Designing a minibinder against phosphoglycolate phosphatase

The surface in question, on phosphoglycolate phosphatase from Gammaproteobacteria, consists of two helices, the loop between them and a second loop from further along the chain. It mixes exposed tyrosines with arginines, glutamines and histidines.

Target sequence: MSIQCVLFDLDGTLLDTSYDFAYALNQTCRHYEQQPLRYQDIRKTVSQGGLAMTQLAFPGLEGEELEARRQFFLDVYFKNIDHHTRVFPGLEAGLAEIAQKNLNWGIVTNKPGWLTEKLLENISFPSKPLSVISGDTLSVRKPHPEPLLLAAQQCGAEPENCIYIGDHPRDIEAGINAGMQTGAAMFGYLPEGAQETAWPANHFFETPIEITHFIREQL

Starting binder, 66 residues: MNIKILKVEKEKDGDFASYIFDVEVDGKKYTVYVMVFPKGPVPIFVRPKDFDEEKFKEYIKSNNLV

Predicted starting complex, target first:
């Protein structure tokens, strides 16, 4: 089996976006006269999306007011999107190995396209990703396999020659549904209790450096 | 401004750190949350809001508290 294409989830796998989300959510708390949240509580919620983070800040809020606060939060995030976000320390060398080995690579995220595009404007990679699939690029998203299948097509690889690496059980499910190898980024923004759940991934990466070692040694 | 640090708690994640200060200023108590990023400004979030954030930033810098 020969891996020719490496696909990454974005938040909590390729990029550490937690600091910019934490800033934006606490600015939102400040705006609505709520106590700031502890960083670690925000970090644990990032993979569940903007609505979940808003609900964390405003428990019990529903309907139009919840949606208004979610939009305020995402607007603050958008305006400050790349202040602290960067490739996870230790994974930068892995991206350099991808470029040096001429491997194809891409990004598949459930993050909305308008946020994904803004975030990536100012991030420089050693080689350009051949595919960037956002949460609204298609009418379906992870754990549906279609986003991964489209990314493989754009990278010119058969699914069985791809590995998908993500930090959420739905990423592993999506990769399996697509017929790909899978890697679990255990350093990411795992949902509460996820460490105690059996992940049917082919590879487990406890740190970003382990992904770099995998690329260097196995690909 | 008569600042008294009553308590401090620290969380760290890589090059990021956050601090929660329990502070008393002229007899009134505040909770001050400070985010220290690898680069850029040091945001402060305080409750209650009648607090001089810029003076506190100077205070924590002058006293090497973060």
């Amino acid at each position: 089996m020969s891996i020719q294409c490496v696909l990454f989830d974005l938040d909590g796998t390729l990029l550490d976006t937690s600091y910019d989300f934490a800033y934006a959510l606490n600015q939102t708390c400040r705006h609505y006269e709520q106590q700031p949240l502890r960083y670690q509580d925000i970090r644990k919620t990032v993979s569940q999306g903007g609505l979940a983070m808003t609900q964390l800040a405003f428990p019990g809020l529903e309907g139009e007011e919840l949606e208004a606060r979610r939009q305020f939060f995402l607007d603050v995030y958008f305006k400050n999107i790349d202040h602290h976000t960067r490739v996870f320390p230790g994974l930068e060398a892995g991206l350099a190995e991808i470029a040096q080995k001429n491997l194809n690579w891409g990004i598949v995220t459930n993050k909305p396209g308008w946020l994904t595009e803004k975030l990536l404007e100012n991030i420089s990679f050693p080689s350009k990703p051949l595919s960037v699939i956002s949460g609204d690029t298609l009418s379906v998203r992870k754990p549906h396999p279609e986003p991964l299948l489209l990314a493989a097509q754009q990278c010119g690889a058969e699914p069985e020659n791809c590995i998908y690496i993500g930090d959420h059980p739905r990423d592993i499910e999506a990769g399996i549904n697509a017929g790909m190898q899978t890697g679990a980024a255990m350093f990411g923004y795992l949902p509460e209790g996820a460490q105690e759940t059996a992940w049917p991934a082919n590879h487990f990466f406890e740190t970003p450096i382990e992904i770099t070692h995998f690329i260097r040694e196995q690909l | 401004m008569n600042i008294k640090i009553l308590k401090v708690e620290k969380e760290k994640d890589g090059d990021f750190a956050s601090y929660i200060f329990d502070v008393e200023v002229d007899g009134k108590k505040y909770t001050v949350y400070v985010m220290v990023f690898p680069k850029g400004p040091v945001p402060i979030f305080v409750r209650p809001k009648d607090f001089d954030e810029e003076k506190f930033k100077e205070y924590i810098k002058s006293n090497n508290l973060v």

All structures and binding effects here are computed by a predictive model, not measured. Each mutant is built on, and compared with, the best design so far, the incumbent. Mutations always refer to the binder.

1. K39L in a loop and F45L in strand 4 replace a charged and an aromatic side chain with leucines. The start has no reliable placement on the target, so neither old residue has known contacts. Carrying both, the binder is predicted to bind less well than the incumbent. Its placement stays uncertain, so contacts offer no explanation.

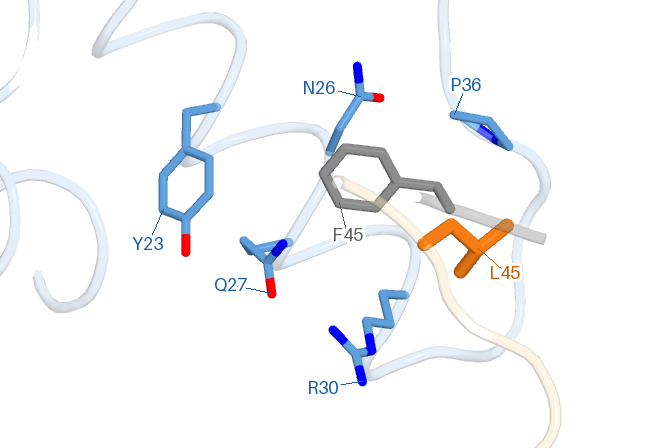
F45L near target Y23, N26, Q27, R30 and P36, with the old side chain gray, the new one orange and target residues blue. Throughout, dashed lines are the polar contacts of just the one model drawn; the discussion ignores those that don't recur across predictions.

2. Y33R puts a positive charge in strand 3, and R47A takes one from a loop. Neither old residue has an assignable partner. If these are engineered in, the target is expected to find the binder a looser partner. Again, no trustworthy complex emerges.

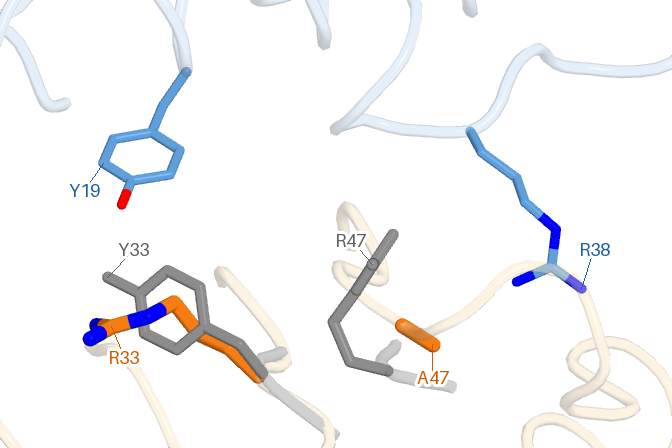
Y33R and R47A, with the old binder laid onto the new pose and target Y19 and R38 drawn.

3. D13E in strand 1 and R47K in the loop preserve charge but alter reach and shape, at positions whose contacts are also unknown. Given this pair, predicted binding drops. The binder remains unsettled, and the cause is unclear.

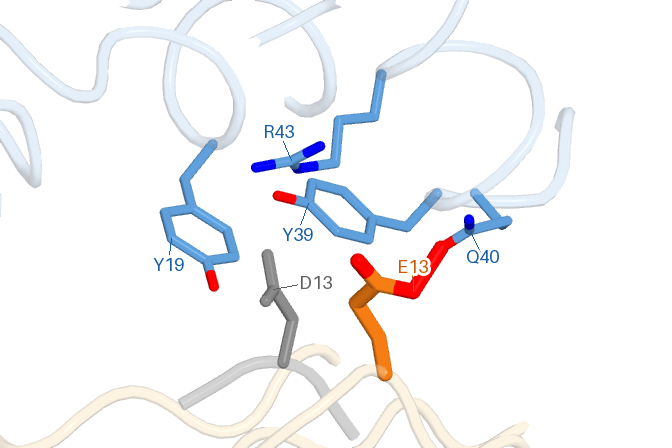
D13E beside target Y19, Y39, Q40 and R43.

4. E11G removes a strand 1 side chain, while Y33A strips one ring from strand 3 and F37Y adds a hydroxyl to another. None has established contacts. With these mutations, the modelled hold on the target loosens. Glycine can destabilize a strand, but there is no dependable pose to judge from.

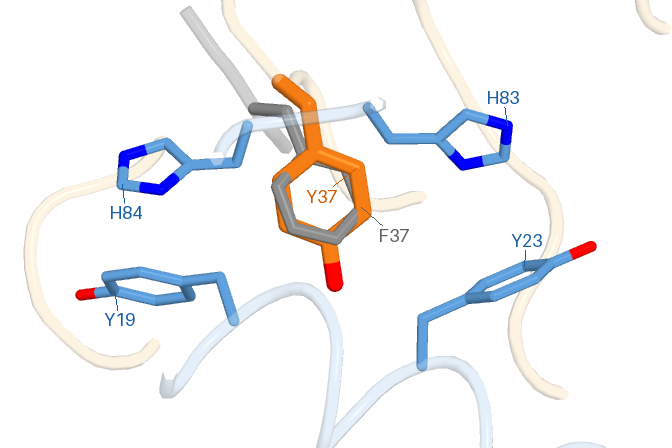
F37Y with target Y19, Y23, H83 and H84.

5. I20M in strand 2, F37D in strand 3 and K49R in a loop likewise replace residues with no known partners. The main chemical change is from a ring to an acid. Carrying all three, the binder is impaired in predicted binding. It still does not dock convincingly, so no one mutation can be blamed.

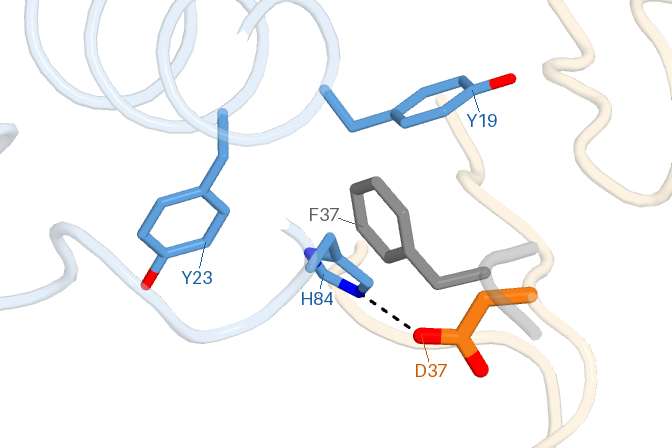
F37D next to target Y19, Y23 and H84.

6. P43E and P48S remove prolines from strand 4 and the following loop, and E53I makes a helix position hydrophobic. The old contacts are undefined. If these go in, the target is predicted to find the binder a far tighter partner, and this mutant becomes the incumbent. There is now a credible pose: binder E43 lies against target Y23, binder I53 grazes target R30, and binder S48 has no consistent contact. Proline lacks a backbone NH and suits strands poorly, so the gain may come from a better-formed binding face, though the three effects cannot be separated.

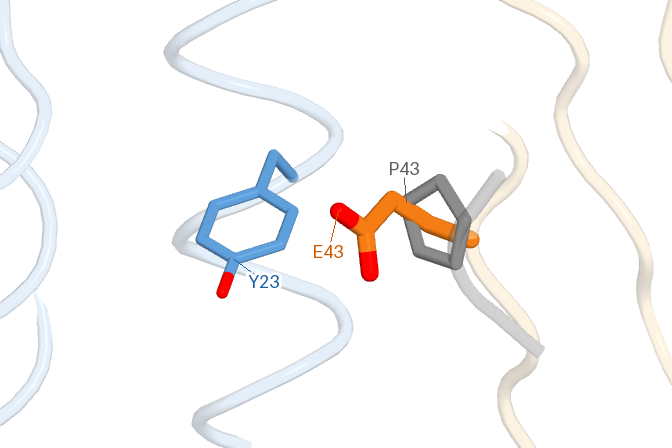
P43E and target Y23.

7. E11L and D13Y in strand 1 come with F45Y in strand 4. In the incumbent, E11 rests on target Q40, D13 hydrogen-bonds to target Y19 and Y39, and F45 sits against target Y23, N26, Q27 and P36. Given these mutations, computed binding drops sharply. The pose becomes unreliable again. Tyrosine may be too bulky for the aspartate's site, or the added hydroxyl at binder position 45 may not fit.

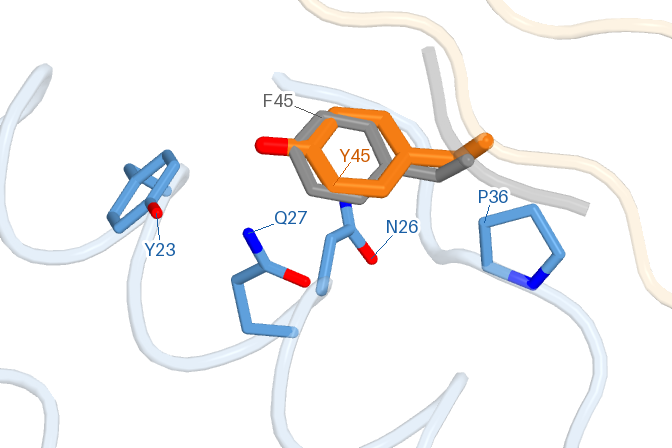
F45Y among target Y23, N26, Q27 and P36.

8. P41E and I44V both lie in strand 4. P41 touches target H84, while I44 has no regular partner. With this pair, the predicted hold tightens, and the mutant takes over as incumbent. Binder E41 contacts both target histidines, H83 and H84, and hydrogen-bonds to H83, while V44 makes no lasting contact. A carboxylate is a good acceptor for histidine, so P41E is the likelier contributor, although it is not tested alone.

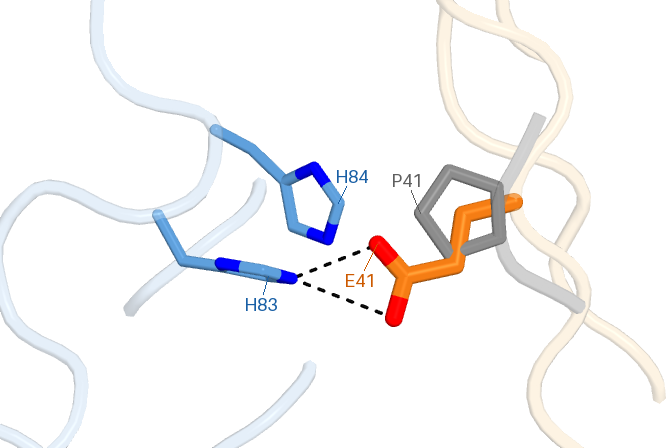
P41E alongside target H83 and H84.

9. V46A and R47N shorten neighboring loop residues. The backbone of V46 hydrogen-bonds to target R30. R47 lies along target E33, Q34 and Q35 and hydrogen-bonds to the E33 backbone. Carrying both mutations, the binder is predicted to be a weaker partner. The new residues only brush those target positions, and binder S48 and K49 lose their contacts with target R30. The shorter side chains probably let the loop slip.

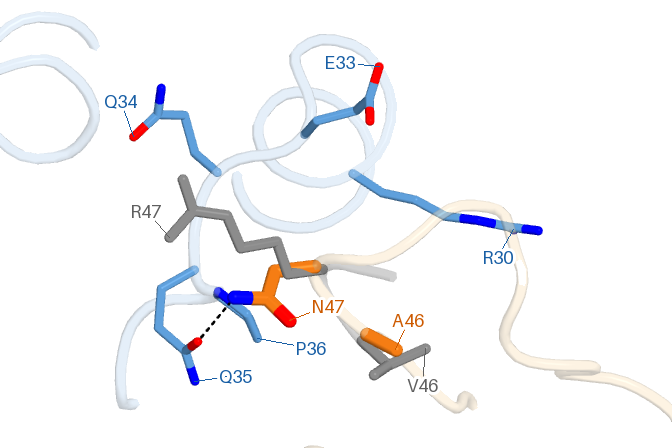
R47N and V46A with target R30, E33, Q34, Q35 and P36.

10. V32I and M35Q in strand 3 accompany R47N. V32 has no steady partner, M35 nestles against target A22 and Y39, and R47 lines the target's E33 to Q35 stretch. If all three are introduced, the target should, by prediction, find the binder a much looser partner. Binder I32 stays out of contact, and binder Q35 only skims target N26 and Y39. Binder N47 hydrogen-bonds to target Q35 but misses E33, and the loop lets go of target R30. An amide is probably a poor substitute for methionine on a nonpolar patch.

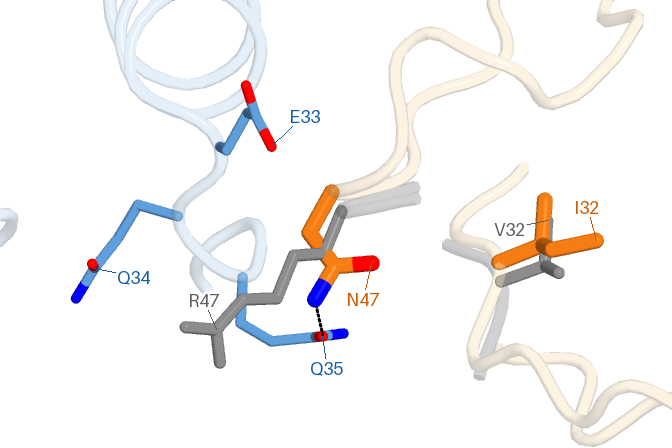
R47N and V32I, shown with target E33, Q34 and Q35.

11. Y33N in strand 3 is combined with E41P and R47N. Y33 covers target Q35 through R38, E41 engages target H83 and H84, and R47 bonds to the target E33 backbone. Given these changes, modelled binding drops. Binder N33 gains a hydrogen bond to target N26 but keeps only P36 of the old patch. The restored proline just grazes target H84, and N47 again misses target E33. One new bond apparently cannot repay so much lost packing.

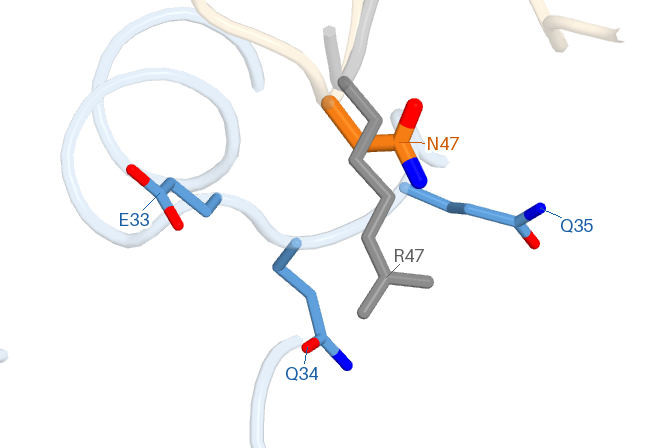
R47N facing target E33, Q34 and Q35.

12. M35Q and R47N now come without V32I, again replacing the methionine on target A22 and Y39 and the arginine along the target loop. With just these two, the predicted hold loosens greatly. Contacts resemble those of mutant 10, so V32I is not needed for that loss. Mutants 9 and 11 carry R47N and suffer less, which points toward M35Q without isolating it.

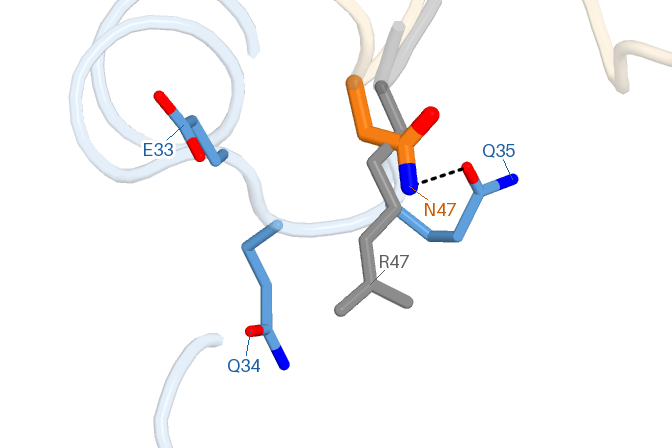
R47N with the target loop residues E33, Q34 and Q35.

13. P38D and S48T alter loops, and E43A alters strand 4. P38 leans on target Y19 and R86, E43 on target Y23, and the S48 backbone bonds to target R30. Carrying this set, the binder is expected to bind less well. Binder A43 and T48 preserve the old contacts, but D38 leaves target Y19 and only brushes H84 and R86. No salt bridge with that arginine appears, so lost proline packing is a plausible cause.

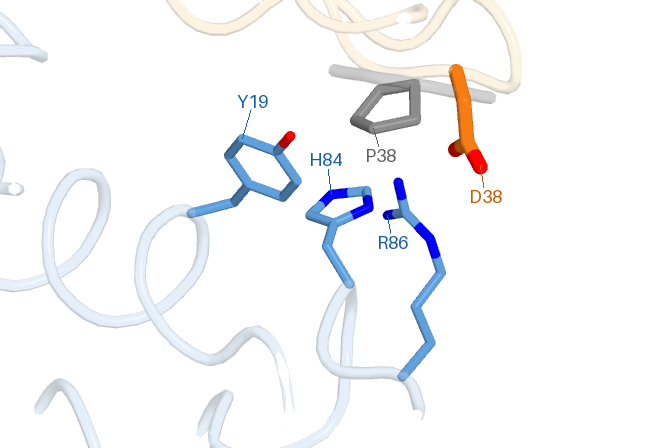
P38D near target Y19, H84 and R86.

14. I20N in strand 2 is paired with V32I. I20 touches target R38, and V32 has no consistent contact. If both are engineered in, the target is predicted to find the binder an essentially unchanged partner, and the incumbent stays. Neither new residue keeps in contact with the target. Binder E9 loses its salt bridge to target R38, binder D13 trades its tyrosine hydrogen bonds for one to target Q40, and binder Y33 gains one to the target Y39 backbone. This edge seems able to rearrange at little cost.

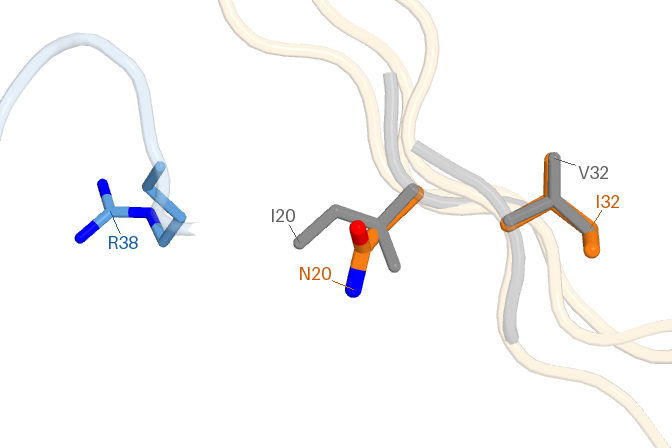
I20N and V32I with target R38.

15. F16Y in strand 2 and F51I in a loop join M35Q. F16 lies on target Y19 and Y39, F51 grazes target R30, and M35 contacts target A22 and Y39. Given these mutations, predicted binding falls steeply. Binder Y16 keeps both partners, but binder Q35 loses both and I51 has none. Binder Y33 also slips off target L37 and R38. The methionine is again the main suspect.

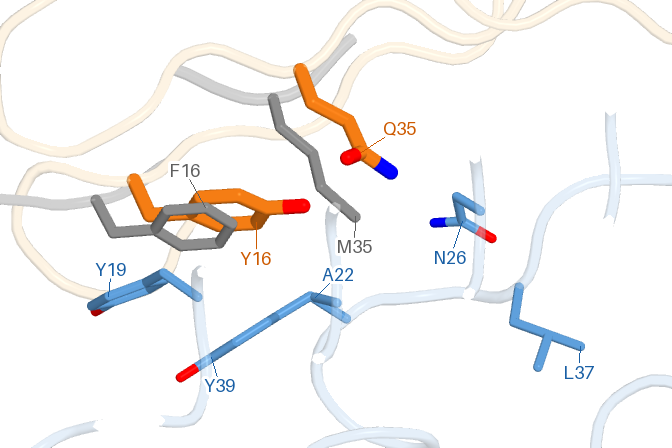
F16Y and M35Q among target Y19, A22, N26, L37 and Y39.

16. D13E comes with F37Q. D13 hydrogen-bonds to target Y19 and Y39 and forms a salt bridge with target R43, while F37 packs against target Y19 and H84. With this pair, the computed hold loosens markedly. Binder E13 keeps the salt bridge but loses both hydrogen bonds, Q37 retains only target Y19, and binder P38 comes away from the target. Mutant 14 loses the same hydrogen bonds with little effect, so the missing ring may matter more.

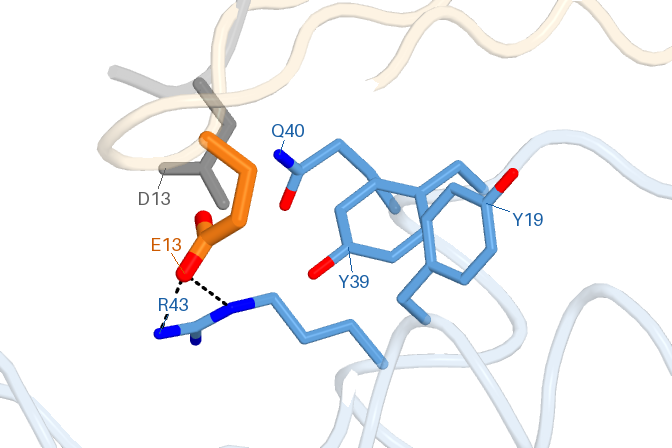
D13E amid target Y19, Y39, Q40 and R43.

The best design overall is mutant 8, which carries P41E, P43E, I44V, P48S and E53I. It has a confidently modelled interface and is predicted to bind far better than the start.

Final sequence: MNIKILKVEKEKDGDFASYIFDVEVDGKKYTVYVMVFPKGEVEVFVRSKDFDIEKFKEYIKSNNLV

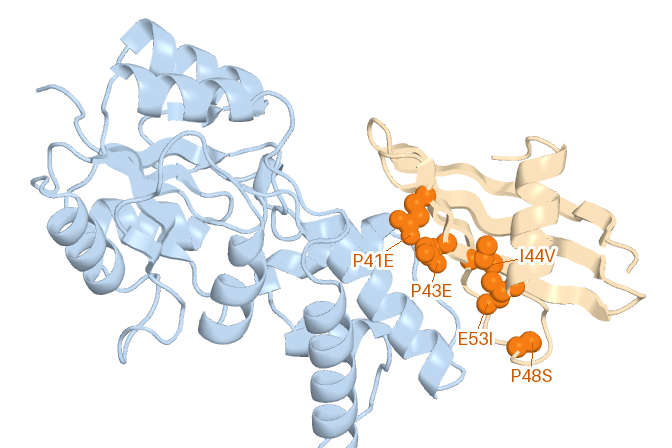
The final complex, with the target pale blue, the binder pale orange and side chains that differ from the start as orange spheres.

Mutations always come in groups here, so the preferences at single positions are inferences. The predictions favor a sheet that lays nonpolar and aromatic side chains across the target: binder F16 on Y19 and Y39, M35 on A22 and Y39, F37 and P38 around Y19, Y33 along the Q35 to R38 loop, and F45 against Y23 and P36.

Around that core, they favor acids at binder position 13, for target Y19, Y39 and R43, and at position 41, for target H83. A long arginine at binder position 47 reaches the target E33 backbone, while the neighboring loop backbone hydrogen-bonds to target R30. Binder positions 20 and 32 look tolerant. The changes to avoid are prolines at binder positions 41, 43 and 48, a shortened side chain at 47, and polar replacements for the packing residues at 33, 37, 38 and especially 35.